# Side-chain substitutions in a minibinder against TsaE

The target is the bacterial tRNA threonylcarbamoyladenosine biosynthesis protein TsaE.

Target sequence: MEDLLLHSKSPSETIRLGKRIGKRLQEGDVIALVGELGTGKTQLIKGLASGVGVKRASYLTSPSFVLVNEYIGKIPFYHIDLYRIKDEREAEGLGLEDYFQGKGVTAIEWADKIPSLLPVELLSISLYYTGKQTRSIELVAKGERYEELLNTLRSELRVLGSESLF

Starting binder sequence: LLTRRQVNEFRAARVAMVARQNPGLRLAVEVTERRLPADDPDQALLLVRVSVTVTDPDGNEEEERHTFFARLRVADADAN

A model of the two together, with the target as the first chain:
Amino acid sequence: MEDLLLHSKSPSETIRLGKRIGKRLQEGDVIALVGELGTGKTQLIKGLASGVGVKRASYLTSPSFVLVNEYIGKIPFYHIDLYRIKDEREAEGLGLEDYFQGKGVTAIEWADKIPSLLPVELLSISLYYTGKQTRSIELVAKGERYEELLNTLRSELRVLGSESLF
Amino acid sequence: LLTRRQVNEFRAARVAMVARQNPGLRLAVEVTERRLPADDPDQALLLVRVSVTVTDPDGNEEEERHTFFARLRVADADAN
């Protein structure tokens, strides 16, 4: 497994990082997001969607229910939020695998709630608090496609003089 | 658990939200509901999908779909 560790100093920087990642995503990519409430998963996803090409990047998954938002453009973008899922068995009945195998990009909040349903190959992103507005963002590639993606991001961030990559 | 009225309110709120996000654009909205099996025989799991086609002044279309799950008593799931 190949890791990329990034630091974010603000919610705005988290969105910008998401956009940089999103510009490199392609059909069929699956991004699994894990982190405590308020760490910035939805902010990162707003960036991802913007980078993929979603034109009105603004929203907001209601945490009351399992919510899937689909943005059907040239590359469809699927935002899944599993916050309200009781257990993995409940998720099995929702047909989520159709998104993973579809032609769009799938971003999943609370993806650790469905470990058995996730594809073997994916990009895993874990967000952690490191301060009031600061976060640690760990990217883990699972599969050759995602290892290539991380290599591209490392090269891009090195040119930009990003903070510690490790 | 939710009532039928609460589910209808969530549907209406989603439609209103999409309209606010797309001022001045033409919207076509379709709402569908499906009942899924639930673990508790006295409850229903309702799948609600709000599909919105947004058309700009040049006629270009984009589509969004917003899917919700709601748990109701079976009697409430059958109510109008």
């Amino acid at each position: 497994m190949e890791d990329l560790l990034l630091h974010s100093k603000s919610p705005s920087e988290t969105i910008r990082l998401g956009k940089r990642i999103g510009k490199r995503l392609q059909e069929g990519d699956v991004i699994a997001l894990v982190g405590e409430l308020g760490t910035g998963k939805t902010q990162l996803i707003k960036g991802l969607a913007s980078g993929v090409g979603v034109k009105r990047a603004s929203y907001l998954t209601s945490p009351s229910f399992v919510l899937v938002n689909e943005y059907i453009g040239k590359i469809p973008f699927y935002h899944i939020d599993l916050y309200r899922i009781k257990d993995e068995r409940e998720a099995e009945g929702l047909g989520l695998e159709d998104y993973f195998q579809g032609k769009g990009v799938t971003a999943i909040e609370w993806a650790d709630k469905i470990p058995s349903l996730l594809p073997v190959e994916l990009l895993s992103i874990s967000l952690y608090y490191t301060g009031k507005q600061t976060r640690s963002i760990e990217l883990v590639a699972k599969g050759e496609r995602y290892e290539e993606l991380l290599n591209t991001l490392r090269s891009e961030l090195r040119v930009l003089g990003s903070e510690s990559l490790f | 658990l939710l009532t039928r009225r609460q589910v209808n309110e969530f549907r209406a709120a989603r439609v209103a939200m999409v309209a606010r996000q797309n001022p001045g654009l033409r919207l076509a909205v379709e709402v569908t509901e499906r009942r899924l099996p639930a673990d508790d025989p006295d409850q229903a799991l309702l799948l609600v999908r709000v599909s919105v086609t947004v058309t700009d002044p040049d006629g270009n279309e984009e589509e969004e779909r917003h899917t919700f799950f709601a748990r109701l008593r079976v009697a409430d799931a059958d109510a109008n």

All structures and binding effects described here come from computed models of the complex, not from measurement.

## 1. E64->Q + F69->L

The starting binder is the first reference. On its third strand, E64 forms a salt bridge with target R56 and lies against Y71, while F69 rests on target L94. The doubly substituted design outperforms it in silico and becomes the reference.

Q64 keeps the Y71 contact without the salt bridge, and L69 meets target E90 as well as L94. Binder F68 now reaches target F65, and binder R49 hydrogen-bonds to target Y99. The smaller leucine may let the strand settle better, but neither substitution is tested alone.

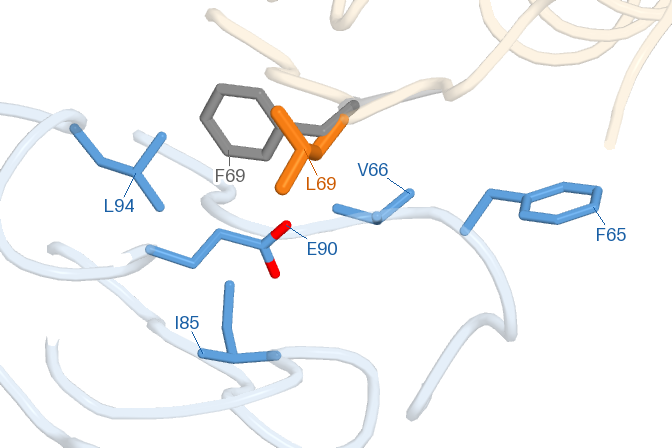
F69->L, with the old side chain in gray, the new one in orange, and target F65, V66, I85, E90 and L94 in blue. Here and below, any dashes link polar atoms that lie close in one sampled model; a bond that most other predictions lack is treated as absent in the text.

## 2. E63->L

Binder E63, on the third strand, pairs its backbone with target I72 and lies against that residue. Leucine here is strongly disfavored by the calculation, and the reference stands.

No reliable binding arrangement emerges. Leucine can make the same backbone hydrogen bond, so the earlier contacts do not explain the loss.

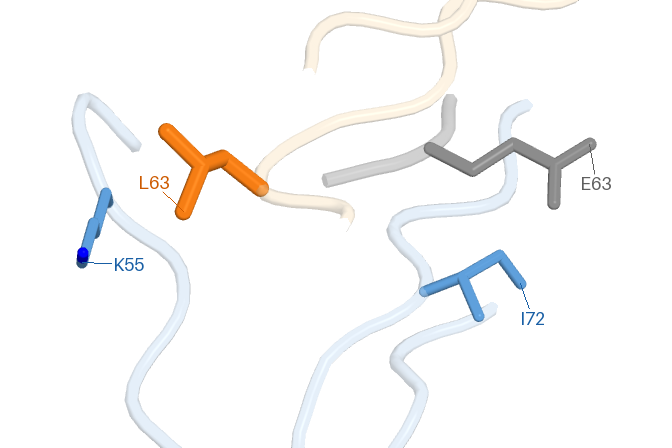
E63->L, laid onto the earlier pose, beside target K55 and I72.

## 3. E62->R

Binder E62, also on the third strand, lies against target K55 and forms a salt bridge with it. With arginine, predicted binding is much weaker, and E62 stays.

R62 finds no lasting partner, and the bond from binder R49 to target Y99 disappears. Repulsion between the new positive charge and K55 is a likely cause.

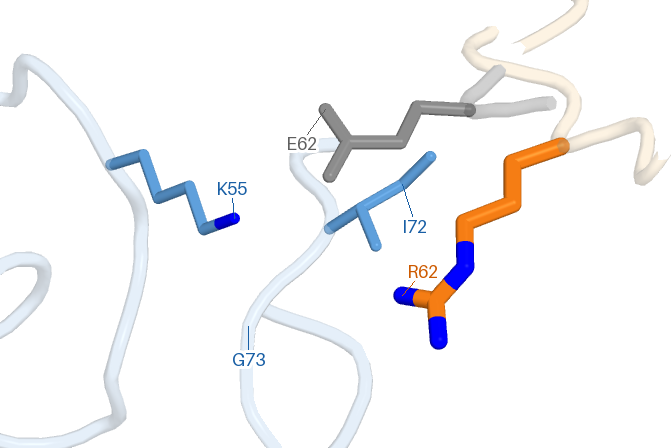
E62->R near target K55, I72 and G73.

## 4. E62->W

Tryptophan now replaces the same binder glutamate, the partner of target K55. Predicted binding is essentially unchanged, and the reference is kept.

W62 only grazes target I72. The salt bridge thus appears dispensable, which suggests that arginine suffers from the charge it introduces more than from the interaction it removes.

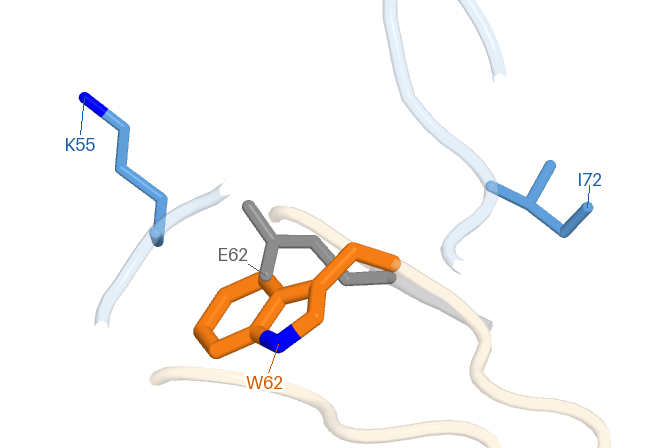
E62->W beside target K55 and I72.

## 5. R65->D

Binder R65, midway along the third strand, engages target E70 through backbone pairing, side-chain packing and a salt bridge. The aspartate design underperforms severely in silico and is set aside.

The model cannot place this binder with confidence. Charge reversal probably turns attraction to E70 into repulsion just where the strands must pair.

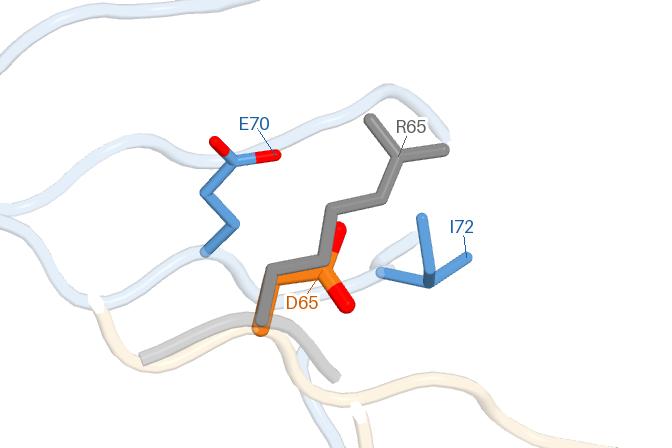
R65->D with target E70 and I72.

## 6. R14->V

In the binder's first helix, R14 makes only glancing contact with target P63 and V66. Valine is predicted to stabilize the complex, and this design becomes the reference.

V14 itself merely brushes P63, but binder M17 now settles on target T61 and P63. Binder L2 and R49 lose their contacts with target F65 and Y99, and binder D39 approaches the similarly charged target D87. The benefit may be indirect, with a compact nonpolar side chain letting the helix fit this loop better.

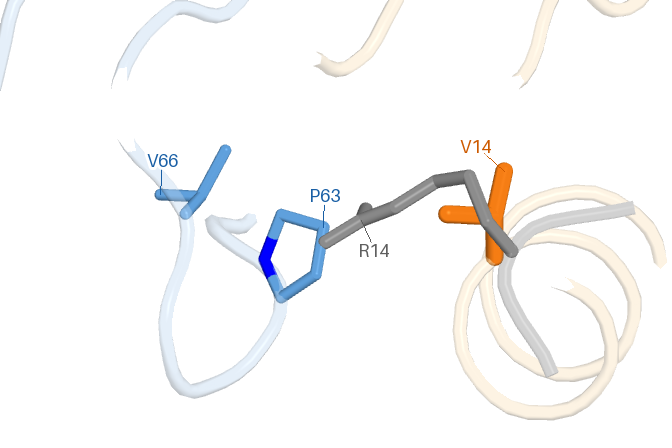
R14->V near target P63 and V66.

## 7. E63->L

This substitution is now made in the reference carrying V14, where binder E63 still touches target I72 and pairs with its backbone. Predicted binding is again far weaker, so glutamate remains.

Once more there is no dependable model of the complex. The preference for glutamate holds in both backgrounds, although its cause remains unclear.

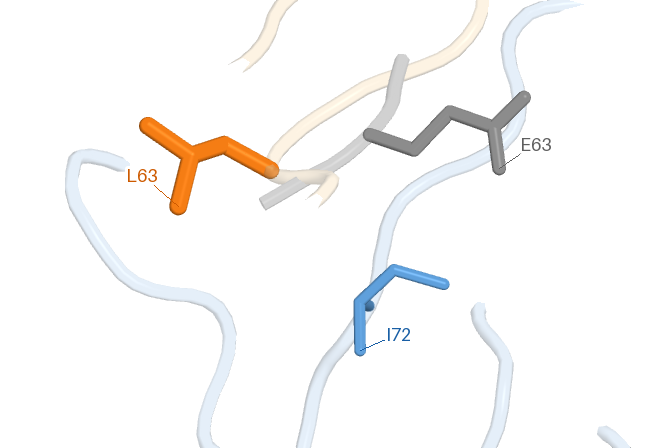
E63->L next to target I72.

## 8. R71->M

Binder R71, late in the third strand, forms a salt bridge with target E90 and a hydrogen bond to the backbone of target R84. Methionine is predicted to destabilize the complex greatly and is not retained.

M71 lies against target I85 and L94, and the binder shifts. New contacts appear elsewhere, but binder Q21 loses its bond to the target Y59 backbone. Nonpolar packing apparently cannot replace the polar interactions that position this end of the strand.

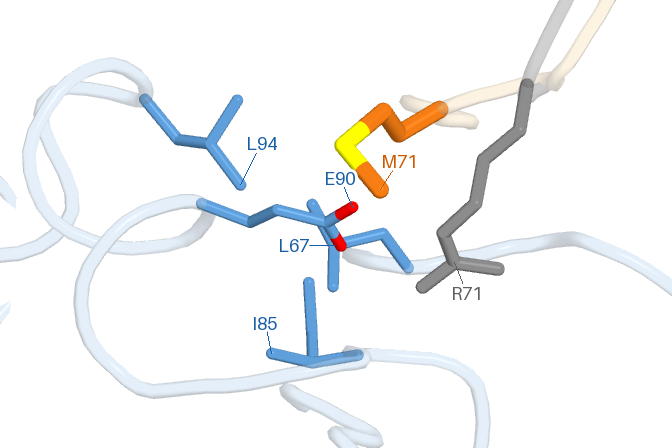
R71->M, with the old binder laid onto the new pose, among target L67, I85, E90 and L94.

## 9. Q21->D + Q64->R

Binder Q21, in the first helix, rests on target Y59 and hydrogen-bonds to its backbone and to T61. Binder Q64 lies against target Y71. The pair is heavily disfavored by the calculation, leaving the reference in place.

D21 has no stable contact, R64 still meets Y71, and binder N22 loses its bond to target R56. Aspartate is shorter than glutamine and lacks its hydrogen-bond donor, while arginine may be repelled by target K55 and R56. Either could be responsible.

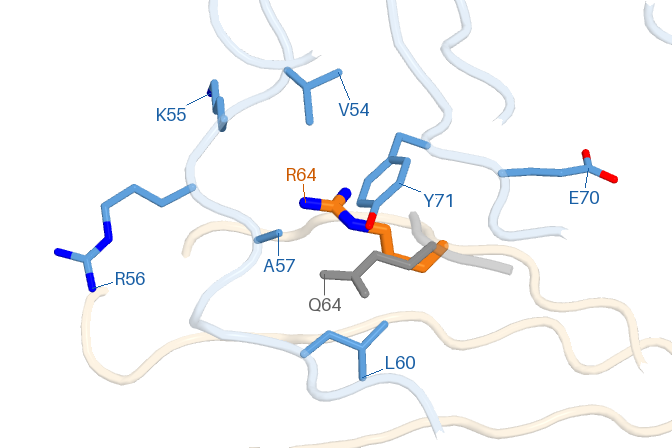
Q64->R amid target residues including K55, R56, E70 and Y71.

## 10. Q64->K

Here binder Q64, the neighbor of target Y71, changes alone. The lysine design underperforms by a wide margin in silico, and glutamine is kept.

Its placement on the target is uncertain. Glutamate at this position pairs with target R56, so a positive side chain plausibly meets repulsion there, a reading also consistent with design 9.

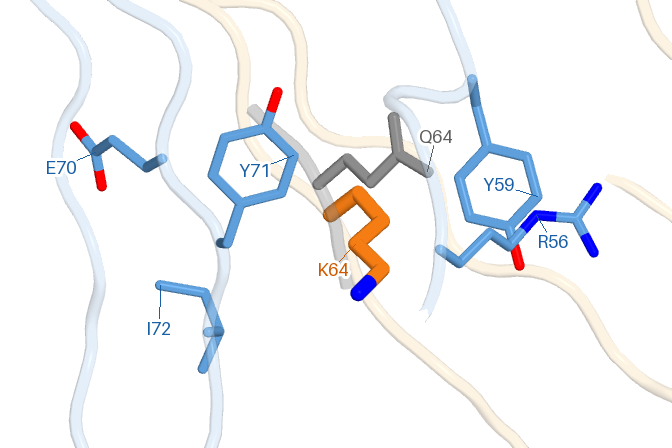
Q64->K with target R56, Y59, E70, Y71 and I72.

## 11. Q21->E + T67->S

Binder Q21 hydrogen-bonds to target Y59 and T61, while T67, on the third strand, pairs with the backbone of target L67 and V68. Predicted binding is much weaker after these substitutions, and neither is carried forward.

S67 preserves the backbone pairing. E21 touches T61 but makes no hydrogen bonds, perhaps because a carboxylate cannot donate to a backbone carbonyl as an amide can. Serine's lower preference for strands may also contribute.

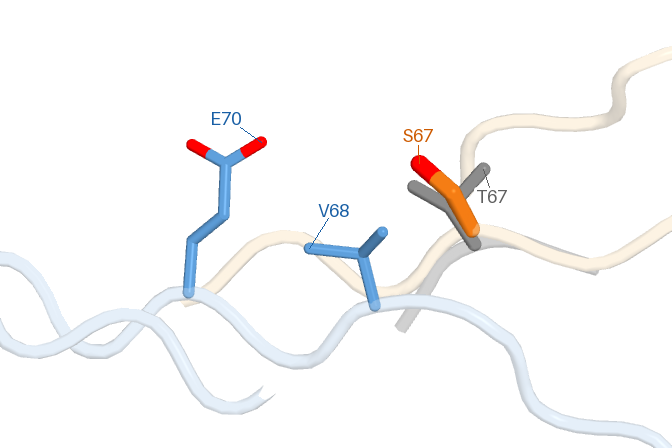
T67->S beside target V68 and E70.

## 12. Q21->L + H66->S

Binder Q21 bonds to target Y59 and T61. On the third strand, H66 hydrogen-bonds to target N69 and nestles against N69 and Y71. Together the substitutions are predicted to destabilize the complex markedly, so the reference is unchanged.

L21 only skims target residues 59 to 61, and S66 keeps the N69 bond but loses the packing. The cost could come from the missing amide, the missing ring, or both.

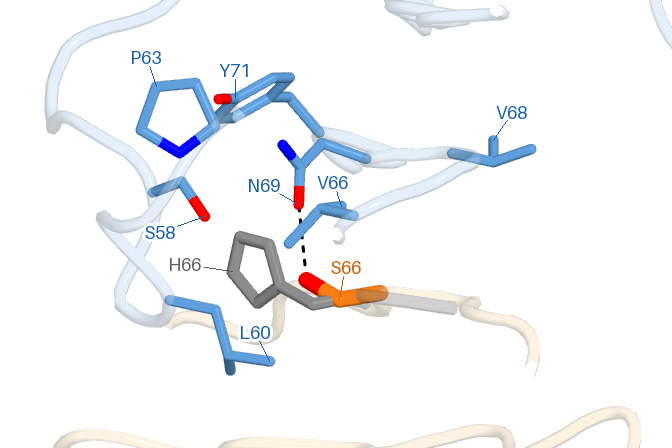
H66->S among target residues including L60, V68, N69 and Y71.

## 13. F10->R

Binder F10, in the first helix, has only marginal contact with target F65. Arginine is favored by the calculation, and this design becomes the reference.

R10 lies against F65, despite coming near the positive target R84. Binder V14 also reaches F65, and binder Q21 gains contact with target L60 and a bond to the T61 backbone, while binder M17 leaves T61. Arginine's long chain and flat tip may cover the aromatic ring better than the more rigid phenylalanine can.

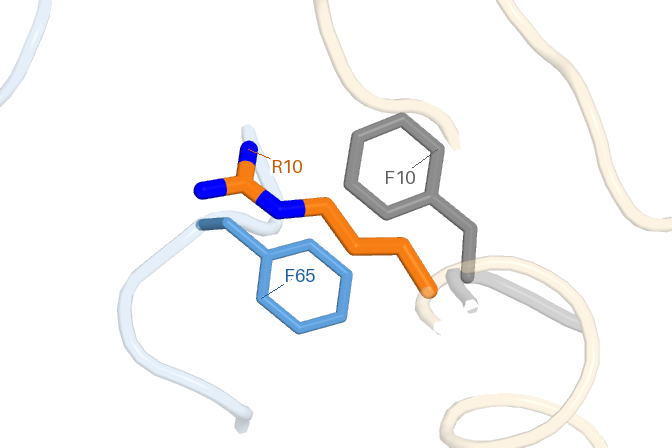
F10->R next to target F65.

## 14. L45->R

L45, on the binder's second strand, has no persistent contact with the target. The arginine design performs about as well as the reference in silico and is not adopted.

R45 just reaches target E90 and L94 without forming a salt bridge, and binder L69 loses its hold on L94. Merely bringing opposite charges near each other seems to offer no net gain.

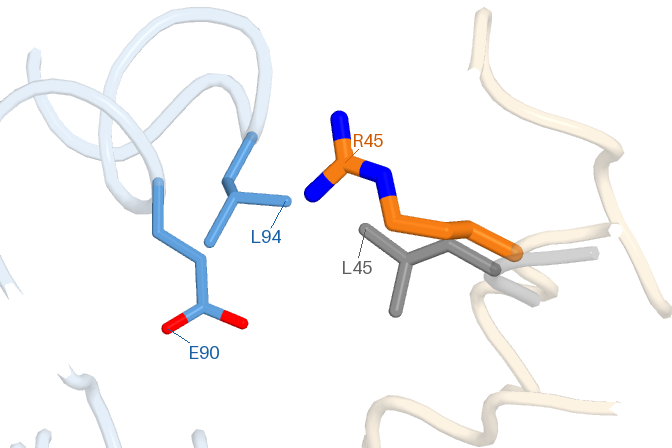
L45->R near target E90 and L94.

## 15. N22->V + E61->D

Binder N22, in the loop after the first helix, hydrogen-bonds to target R56, whereas E61 on the third strand has no regular partner. The calculation strongly disfavors this combination, and it is dropped.

V22 makes no lasting contact, and D61 brushes target K55 and I72. The binder moves, drawing its M17 and Q21 away from their packing on target P63, Y59 and L60. Loss of the asparagine's bond may release the helix, although the substitutions are not separated.

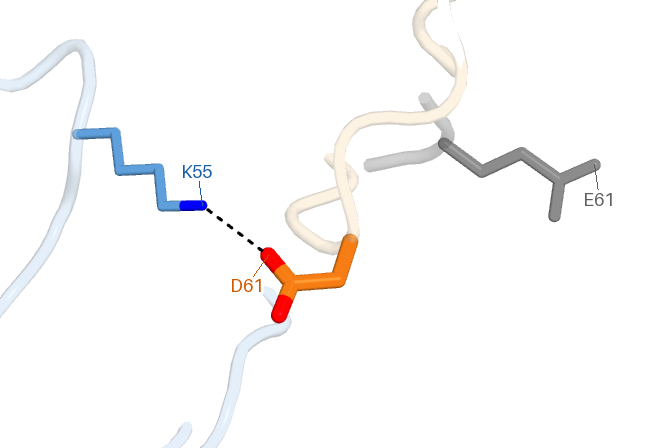
E61->D near target K55, with the old binder laid onto the new pose.

## 16. V14->I

Binder V14 now rests against target F65. Isoleucine leaves predicted binding about the same, so valine stays.

I14 touches both F65 and target V66, while binder Q21 loses contact with target L60. The site seems to accommodate an extra carbon without rewarding it.

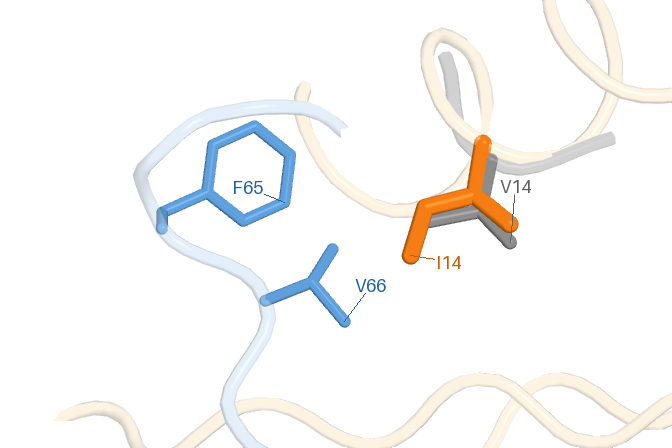
V14->I with target F65 and V66.

## 17. V54->Y + L69->H

Binder V54, on the second strand, lightly touches target R56, and binder L69 sits against target L94. This design underperforms in silico, and the reference is retained.

Y54 has no steady partner, and H69 exchanges the L94 contact for a hydrogen bond to target E90. Binder D56 gains a salt bridge with target K55, but binder Q21 loses its bond to the target T61 backbone. A polar ring may suit the largely nonpolar patch around L94 poorly, though an effect of Y54 cannot be excluded.

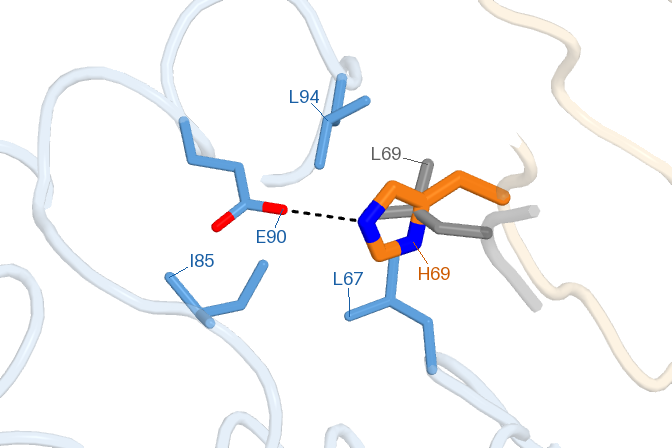
L69->H among target L67, I85, E90 and L94.

## 18. T67->F

Binder T67 pairs through its backbone with target L67 and V68. Phenylalanine is neither clearly favored nor disfavored by the calculation, and threonine remains.

F67 preserves the pairing and adds side-chain contact with target V68 and E70. The contacts do not reveal why this extra packing brings no gain.

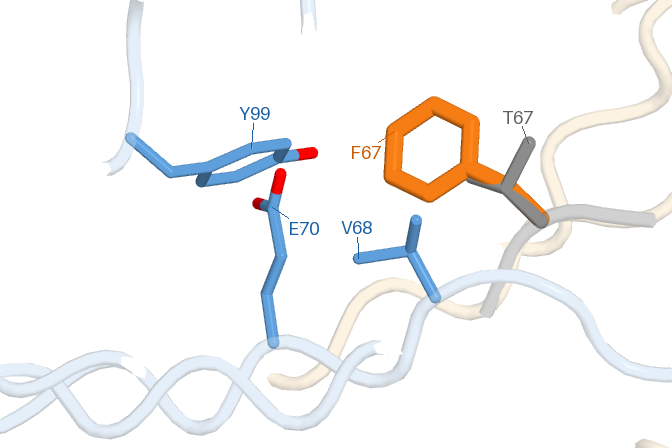
T67->F beside target V68, E70 and Y99.

## What the predictions favor against TsaE

The best binder overall is design 13, which carries F10->R + R14->V + E64->Q + F69->L. Its predicted binding is much stronger than that of the starting binder, and its interface is modelled with confidence.

Final sequence: LLTRRQVNERRAAVVAMVARQNPGLRLAVEVTERRLPADDPDQALLLVRVSVTVTDPDGNEEEQRHTFLARLRVADADAN

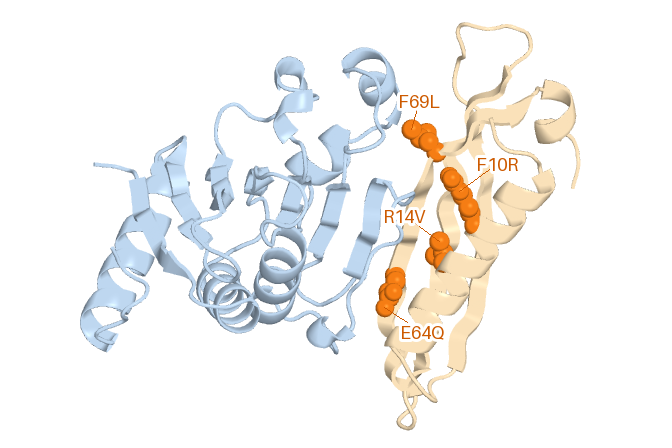
The final complex, with the target in pale blue, the binder in pale orange, and the side chains that differ from the start as orange spheres.

The predictions favor a binder strand that pairs with target L67 to I72 through the backbones of binder positions 63, 65 and 67. Along it, they prefer glutamate at 63 and arginines at 65 and 71, the latter pair facing target E70 and E90. Neutral glutamine at 64 and leucine at 69, against target Y71 and L94, are favored together. Binder H66 packs against target N69 and Y71, though its contribution is not isolated. Positions 62 and 67 tolerate large aromatic side chains without benefit.

The binder helix covers target Y59 to F65. Here the models favor arginine at 10 and a branched nonpolar residue at 14, which join binder F68 around target F65, while binder M17 rests on target P63. The amides of binder Q21 and N22 appear worth keeping, although each is only ever changed alongside another residue.

The predictions argue against positive charge at binder positions 62 and 64, near target K55 and R56, and against negative charge at 65. They also discourage trading the polar anchor at binder position 71 for hydrophobic contact.